Designing a minibinder against a PadR-type regulator

The starting design is a helical, 70-residue minibinder that lays its third helix, with help from its second, against a transcription regulator PadR N-terminal domain-containing protein from Bacillota.

Target: MVSSIDLILLGMVYDQPRSAYDIQKHVEYRNLSHWVKISSPSVYKKLRVLEQKGYLMTKRQREGNMPEKSIYSLTREGRKYFHELMHEISAQPFEILFDFNAVVVSLNKVDKEEGLECVQRIAQSLQDTRTYLSMQRDVKKEIPYVGRSILEQQLSVCETLLTWCHTLCEELKSSDGLEKMKELP

Starting binder: MLEAFEEFKEALAEVTDEEELDEVFDAFMSFVASHTLNPEDEKEYEYVFQLFEQKYDHFLKNGGFDDDDQ

Folding the sequences together gives this model.
Amino acid sequence: MVSSIDLILLGMVYDQPRSAYDIQKHVEYRNLSHWVKISSPSVYKKLRVLEQKGYLMTKRQREGNMPEKSIYSLTREGRKYFHELMHEISAQPFEILFDFNAVVVSLNKVDKEEGLECVQRIAQSLQDTRTYLSMQRDVKKEIPYVGRSILEQQLSVCETLLTWCHTLCEELKSSDGLEKMKELP
Amino acid sequence: MLEAFEEFKEALAEVTDEEELDEVFDAFMSFVASHTLNPEDEKEYEYVFQLFEQKYDHFLKNGGFDDDDQ
């Protein structure tokens, strides 16, 4: 299984050591849970696993009256693993999967009114997401281009899917859907 | 908000094993993720986060838990 979060975390210390807190704040600032699938709840726990595997190492530091903290840095093995993940993740087959396709494939099993309501709900969800992403783009103009590019990518996907929803609604409106529940080959 | 941080510090002080530490830490991180922090709250967040780090480091260095830590 691919580990996108491992790649992201290794990248955060690629050029310089960072405390676990600094890494956590960078993950929060970039809002990374919206860019990649993250199934684990804690960045800190993943950092400790990467250290246990030998990809990161730590040094203890005390600053003022603050508790002792760990400064994470990339090991030689961690740098090698980073480049392996860059290759492996970028080489993955691209898949287009949306849960709402389960609804779409069944639209020929329901009457026209029910079908239109389903597509309209899908479209409403996409419109809400587009509104959210537009706000994020406007608020986050100062982040690096690679992050801004992901926001533009996601907006383009929403726009494409909304156009598709409109076409699908027009097809449903123009069909005899109530009498078109036919056996597929 | 500072009252919630004090509650997490109290809970942290009472953990006896790494499983309990994970539970308290997960709760702490979920709380922080669900709130907007002002600068003073951000400073306290960093302090408490580092307390969790110290507790994790303690369990690793000692190979176990400090059962009698009062």

On helix 3, binder F49 rests against target A20, Y21, Q24 and Y44, while binder E42 and D57 form salt bridges with target K25 and R60, respectively. Every structure and outcome here is computed, with nothing measured in a lab. Each mutant is built from the baseline, the best design so far, and mutations always name binder residues.

Problem. D26 grazes target K45, and E53 touches target Y44 and hydrogen-bonds to the target's S70 backbone. Do D26E and E53M leave predicted binding better or worse?

Solution. Neither; it looks about equal, and the baseline stays. In a shifted pose, E26 meets target P41, and M53 keeps target Y44 but loses the hydrogen bond. New packing may offset lost polar contacts.

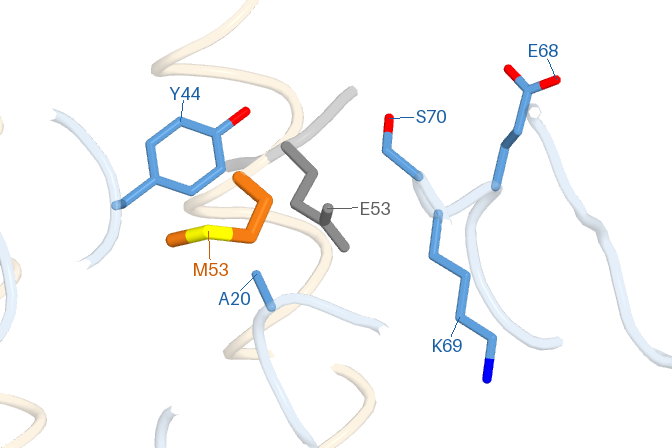
E53M near target Y44 and S70, with the old side chain gray, the new one orange and target residues blue. In every panel, a dashed line is a polar contact in that particular model; only those that persist from model to model count as bonds in the text.

Problem. D22 grazes target K45, F25 and E53 touch target Y44, and E46 lies against target Y21 and M66. Is the D22Q, F25S, E46A, E53W mutant predicted to bind more strongly?

Solution. No, more weakly. The pose moves, and W53 reaches target A20, V43, Y44, L47 and Y72. However, S25 has no steady partner and A46 loses target M66, so shrinking these side chains may cost more than tryptophan adds.

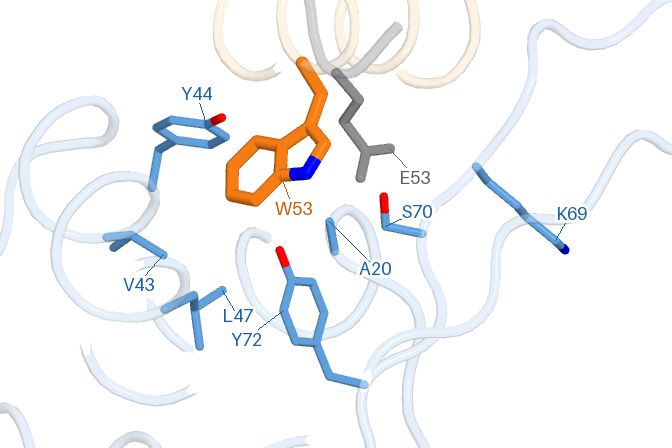
E53W among target A20, V43, Y44, L47 and Y72.

Problem. M29 touches target Q24, E42 bonds to target Y21 and K25, and Y47 and L51 lean on the target's P67 loop. With M29Y, E42M, Y47F and L51H, is predicted binding better, worse or the same?

Solution. Far worse. The binder cannot be placed reliably, so its new contacts are unknown. Removing the charge that pairs with target K25 is one plausible cause.

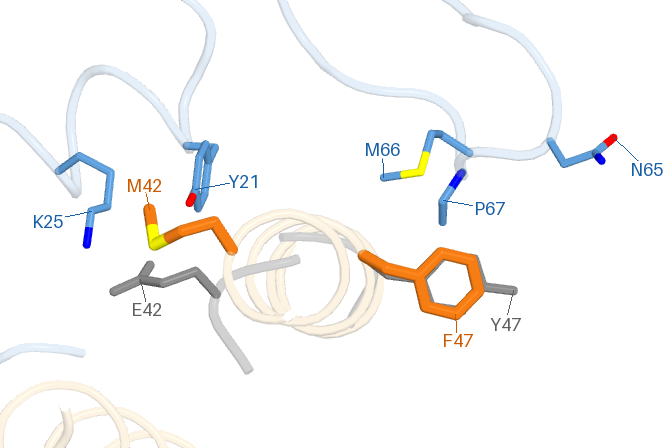
Y47F and E42M with target Y21, K25, M66 and P67.

Problem. D22 is near target K45, E42 pairs with target K25, E46 touches target Y21 and M66, and L60 touches target R48. Categorise D22V, E42I, E46D and L60P together: do they enhance, reduce or preserve predicted affinity?

Solution. They reduce it greatly, leaving no trustworthy pose. Proline probably disrupts helix 3, and isoleucine cannot form a salt bridge, but the effects are not separable.

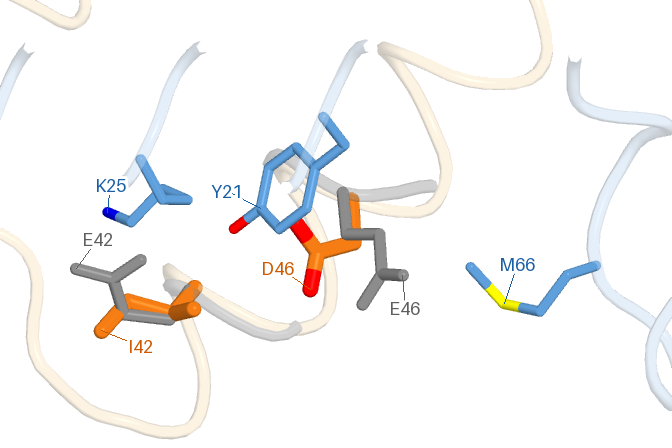
E46D and E42I, laid onto the earlier pose, with target Y21, K25 and M66.

Problem. M29 on helix 2 touches target Q24, and Q50 on helix 3 touches target P67 and K69. Could M29W and Q50L cost the binder some of its predicted grip?

Solution. No, the modelled grip tightens, and both mutations enter the baseline. W29 spreads over target Y21, Q24, K25 and S40, while L50 keeps the glutamine's partners. Binder E53 also gains a salt bridge to target R48. The broad ring likely covers more surface, and leucine may better suit proline and the hydrocarbon stem of lysine.

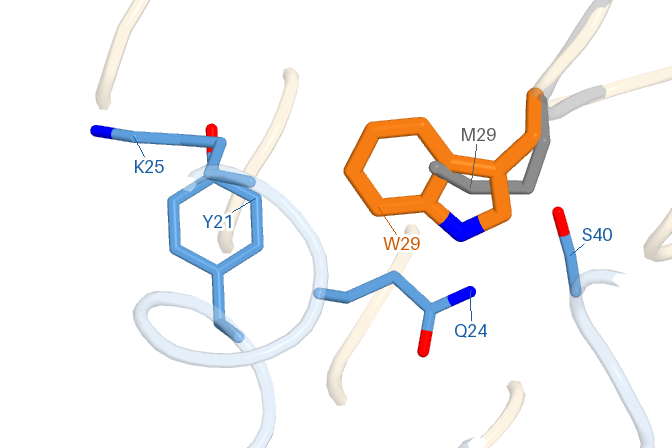
M29W with target Y21, Q24, K25 and S40, the old binder laid onto the new pose.

Problem. D26 now touches target P41, and E53 engages target Y44, R48 and S70. Claim: the D26S, E53K mutant is predicted to bind better than the baseline. Agree or disagree?

Solution. Disagree; predicted binding is far worse. K53 pairs with target E51 in an altered pose, and binder E42 loses its bonds to target Y21 and K25. Reversing the charge beside target R48 may push the binder out of place.

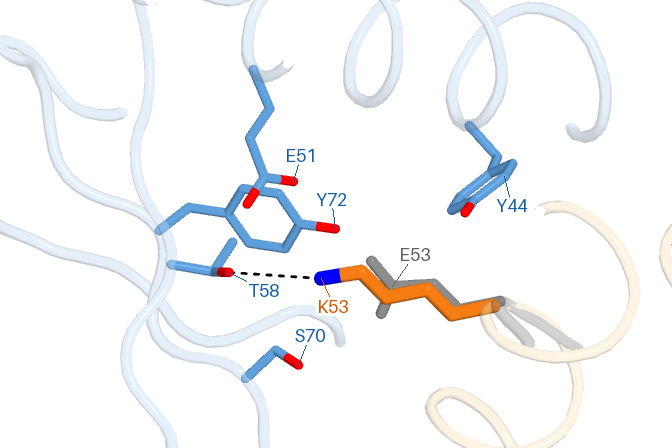
E53K with target Y44, E51 and S70, the old binder laid onto the new pose.

Problem. F25 and D26 touch target P41, L50 touches target P67 and K69, and Y56 touches target Y44 and K45. Do F25M, D26S, L50K and Y56W make predicted binding better or worse?

Solution. Much worse, with no dependable placement from which to read contacts. Lysine may be repelled by target K69, and tryptophan may crowd target Y44.

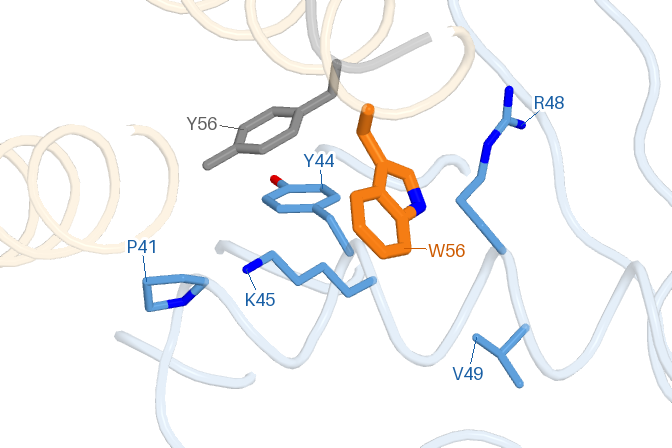
Y56W near target P41, Y44, K45 and R48.

Problem. E46 pairs with target K69, which L50 also touches. F49 covers target A20, Y21 and Q24, and Y56 meets target Y44 and K45. Is the E46R, F49Y, L50T, Y56A mutant expected to be a stronger binder?

Solution. No, it is predicted to be far weaker, and its pose is uncertain. Arginine facing target K69 would turn attraction into repulsion, while threonine and alanine offer less nonpolar surface. Any of these could contribute.

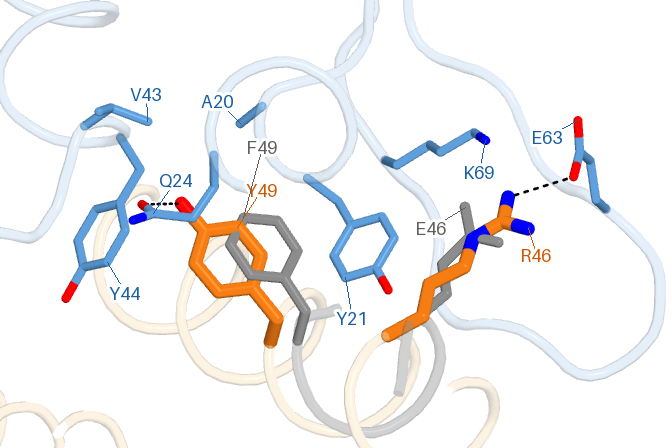
F49Y and E46R with target A20, Y21, Q24 and K69.

Problem. D22 pairs with target K45, F25 and W29 both touch target Q24 and S40, and L50 meets target P67 and K69. With D22M, F25T, W29S and L50Y, is computed binding better, worse or the same?

Solution. Worse. Y50 adds target Y21 and M66, but M22 loses the salt bridge, T25 holds only target P41, and S29 hardly reaches the target. Stripping helix 2 of these rings and this charge probably outweighs the gains.

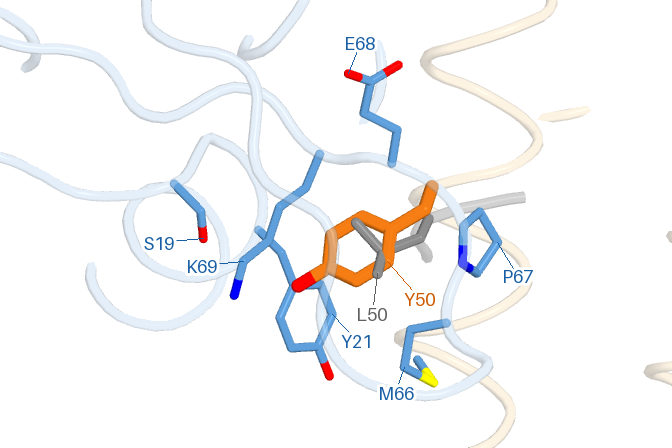
L50Y with target Y21, M66, P67 and K69.

Problem. Y45 and F49 touch target Y21, Y56 touches target Y44 and K45, and the binder's terminal Q70 has no steady partner. Are Y45H, F49Y, Y56F and Q70R together predicted to be affinity-enhancing, affinity-reducing or neutral?

Solution. Affinity-enhancing in the prediction, and all are carried forward. H45 adds a hydrogen bond to target Y21, and F56 extends to target P41. Y49 keeps the same neighbours, and R70 stays free. The new bond and nonpolar packing are the likeliest contributors. F49Y also appears in a much poorer mutant above, so a group's outcome need not describe each member.

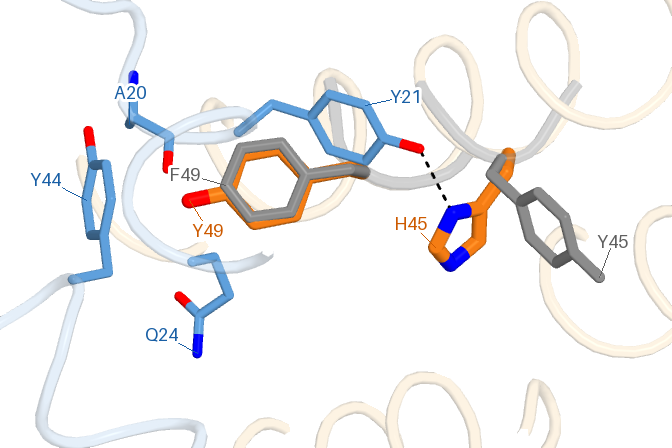
F49Y and Y45H with target A20, Y21, Q24 and Y44.

Problem. W29 spans the patch around target Q24, H45 bonds to target Y21, Q54 grazes target P67 and E68, and F56 touches target P41, Y44 and K45. Could W29M, H45R, Q54E and F56Y cost some predicted grip?

Solution. Yes, the modelled grip loosens. M29 retains only target Q24, Y56 loses target P41, and R45 trades the hydrogen bond for a salt bridge to target E28. That bridge apparently does not repay the losses.

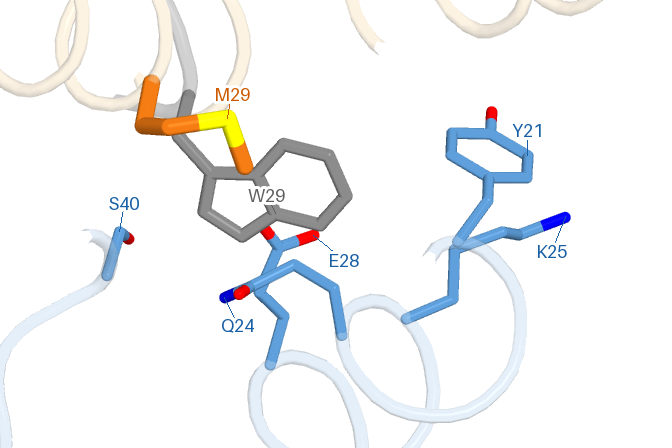
W29M with target Y21, Q24, K25, E28 and S40.

Problem. E46 pairs with target K69, L51 brushes target P67, E53 bonds to target S70, and D57 bonds to target Y44 and R48. Claim: E46I, L51V, E53V and D57S improve predicted binding. Agree or disagree?

Solution. Disagree; it falls sharply, and no reliable pose emerges. Removing three acids likely spoils the match with this positively charged surface. Valine and isoleucine, branched close to the backbone, may also strain the helix.

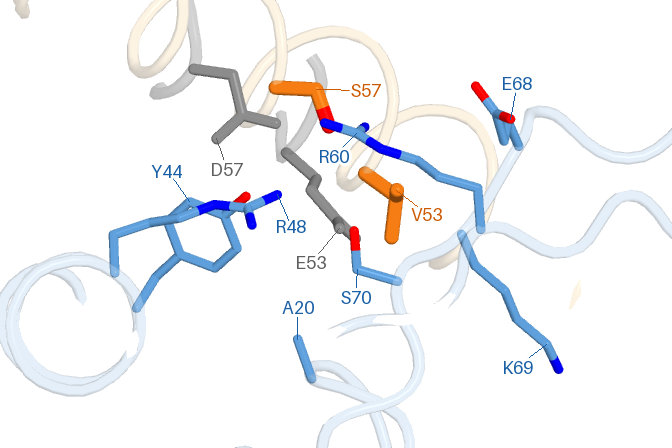
E53V and D57S, laid onto the earlier pose, with target Y44, R48, R60 and S70.

Problem. E42 bonds to target Y21 and K25, and F56 rests on target P41, Y44 and K45. Do E42S and F56M leave predicted binding better or worse?

Solution. Worse. S42 makes a backbone hydrogen bond to target Y21 but lacks the salt bridge to target K25, and M56 misses target P41. Either loss could explain the decline.

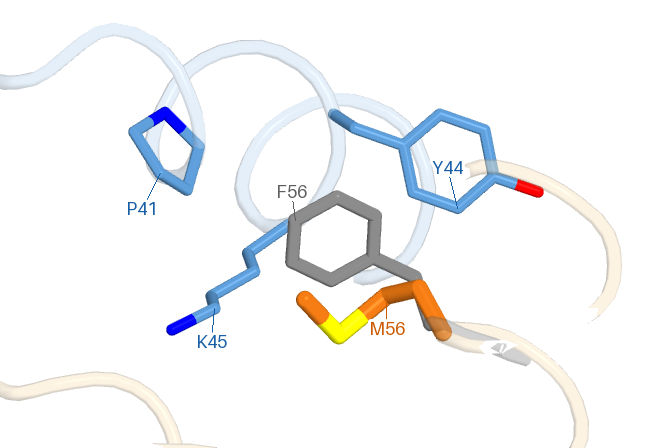
F56M with target P41, Y44 and K45.

Problem. E18 pairs with target K45, E46 and L50 contact target K69, and E53 engages target Y44 and S70. Is the E18M, E46D, L50R, E53I mutant a stronger binder in the prediction?

Solution. No, it is predicted to be much weaker. The binder shifts, D46 takes over the bonds to target S70, and R50 lands near the like charge of target R60. Binder W29 also loses target Y21 and K25. Charge mismatch and displaced packing probably both matter.

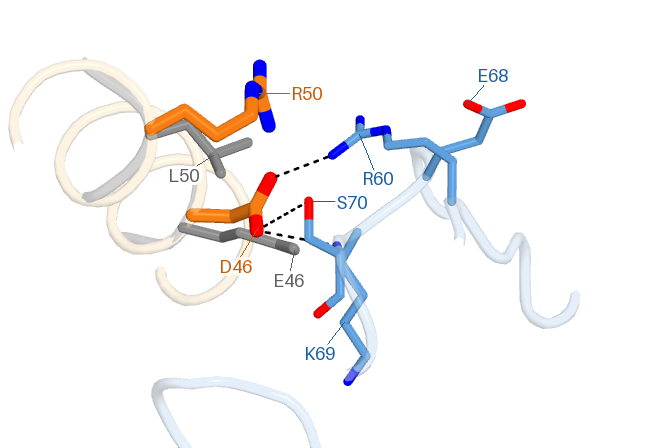
E46D and L50R with target R60, K69 and S70, the old binder laid onto the new pose.

Problem. Binder K9 and D41 have no steady target partners, D26 grazes target S40 and P41, and L60 touches target R48. With K9A, D26E, D41E and L60F, is predicted binding better, worse or the same?

Solution. Better, and this mutant becomes the baseline. F60 still lies against target R48, E26 only skims the surface, and A9 and E41 stay clear. An aromatic ring may suit arginine's flat, charged end, but the contacts do not explain the gain, and binder E42 even loses its hydrogen bond to target Y21.

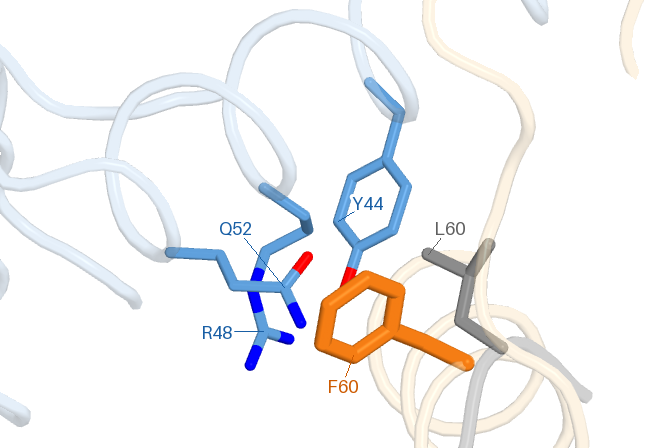
L60F with target Y44, R48 and Q52.

The best design carries K9A, D26E, M29W, D41E, Y45H, F49Y, Q50L, Y56F, L60F and Q70R, and is predicted to bind far better than the start.

Final binder: MLEAFEEFAEALAEVTDEEELDEVFEAFWSFVASHTLNPEEEKEHEYVYLLFEQKFDHFFKNGGFDDDDR

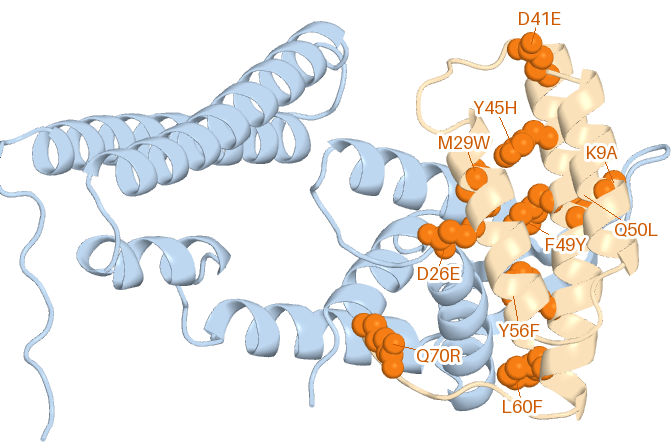
The final complex, with the target pale blue, the binder pale orange and side chains that differ from the start as orange spheres.

No mutation is tested alone, so preferences at single positions are inferences. The predictions favor an aromatic, largely nonpolar centre: binder F25 and W29 around target Q24 and S40, a ring at binder 49 against target A20 and Y21, binder L50 on target P67, and binder F56 on target P41 and Y44. Binder H45 offers a hydrogen bond to target Y21, and binder F60 covers target R48.

Around that centre they favor acids facing the target's bases: binder E18 and D22 toward target K45, binder E42 toward target K25, binder E46 toward target K69, and binder D57 toward target R48 and R60. Binder E53 bonds to target S70, though methionine is tolerated there in one mutant. The predictions argue against positive charges at binder 46, 50 and 53, small side chains at binder 25 and 29, removing the acid at binder 42, and proline in helix 3.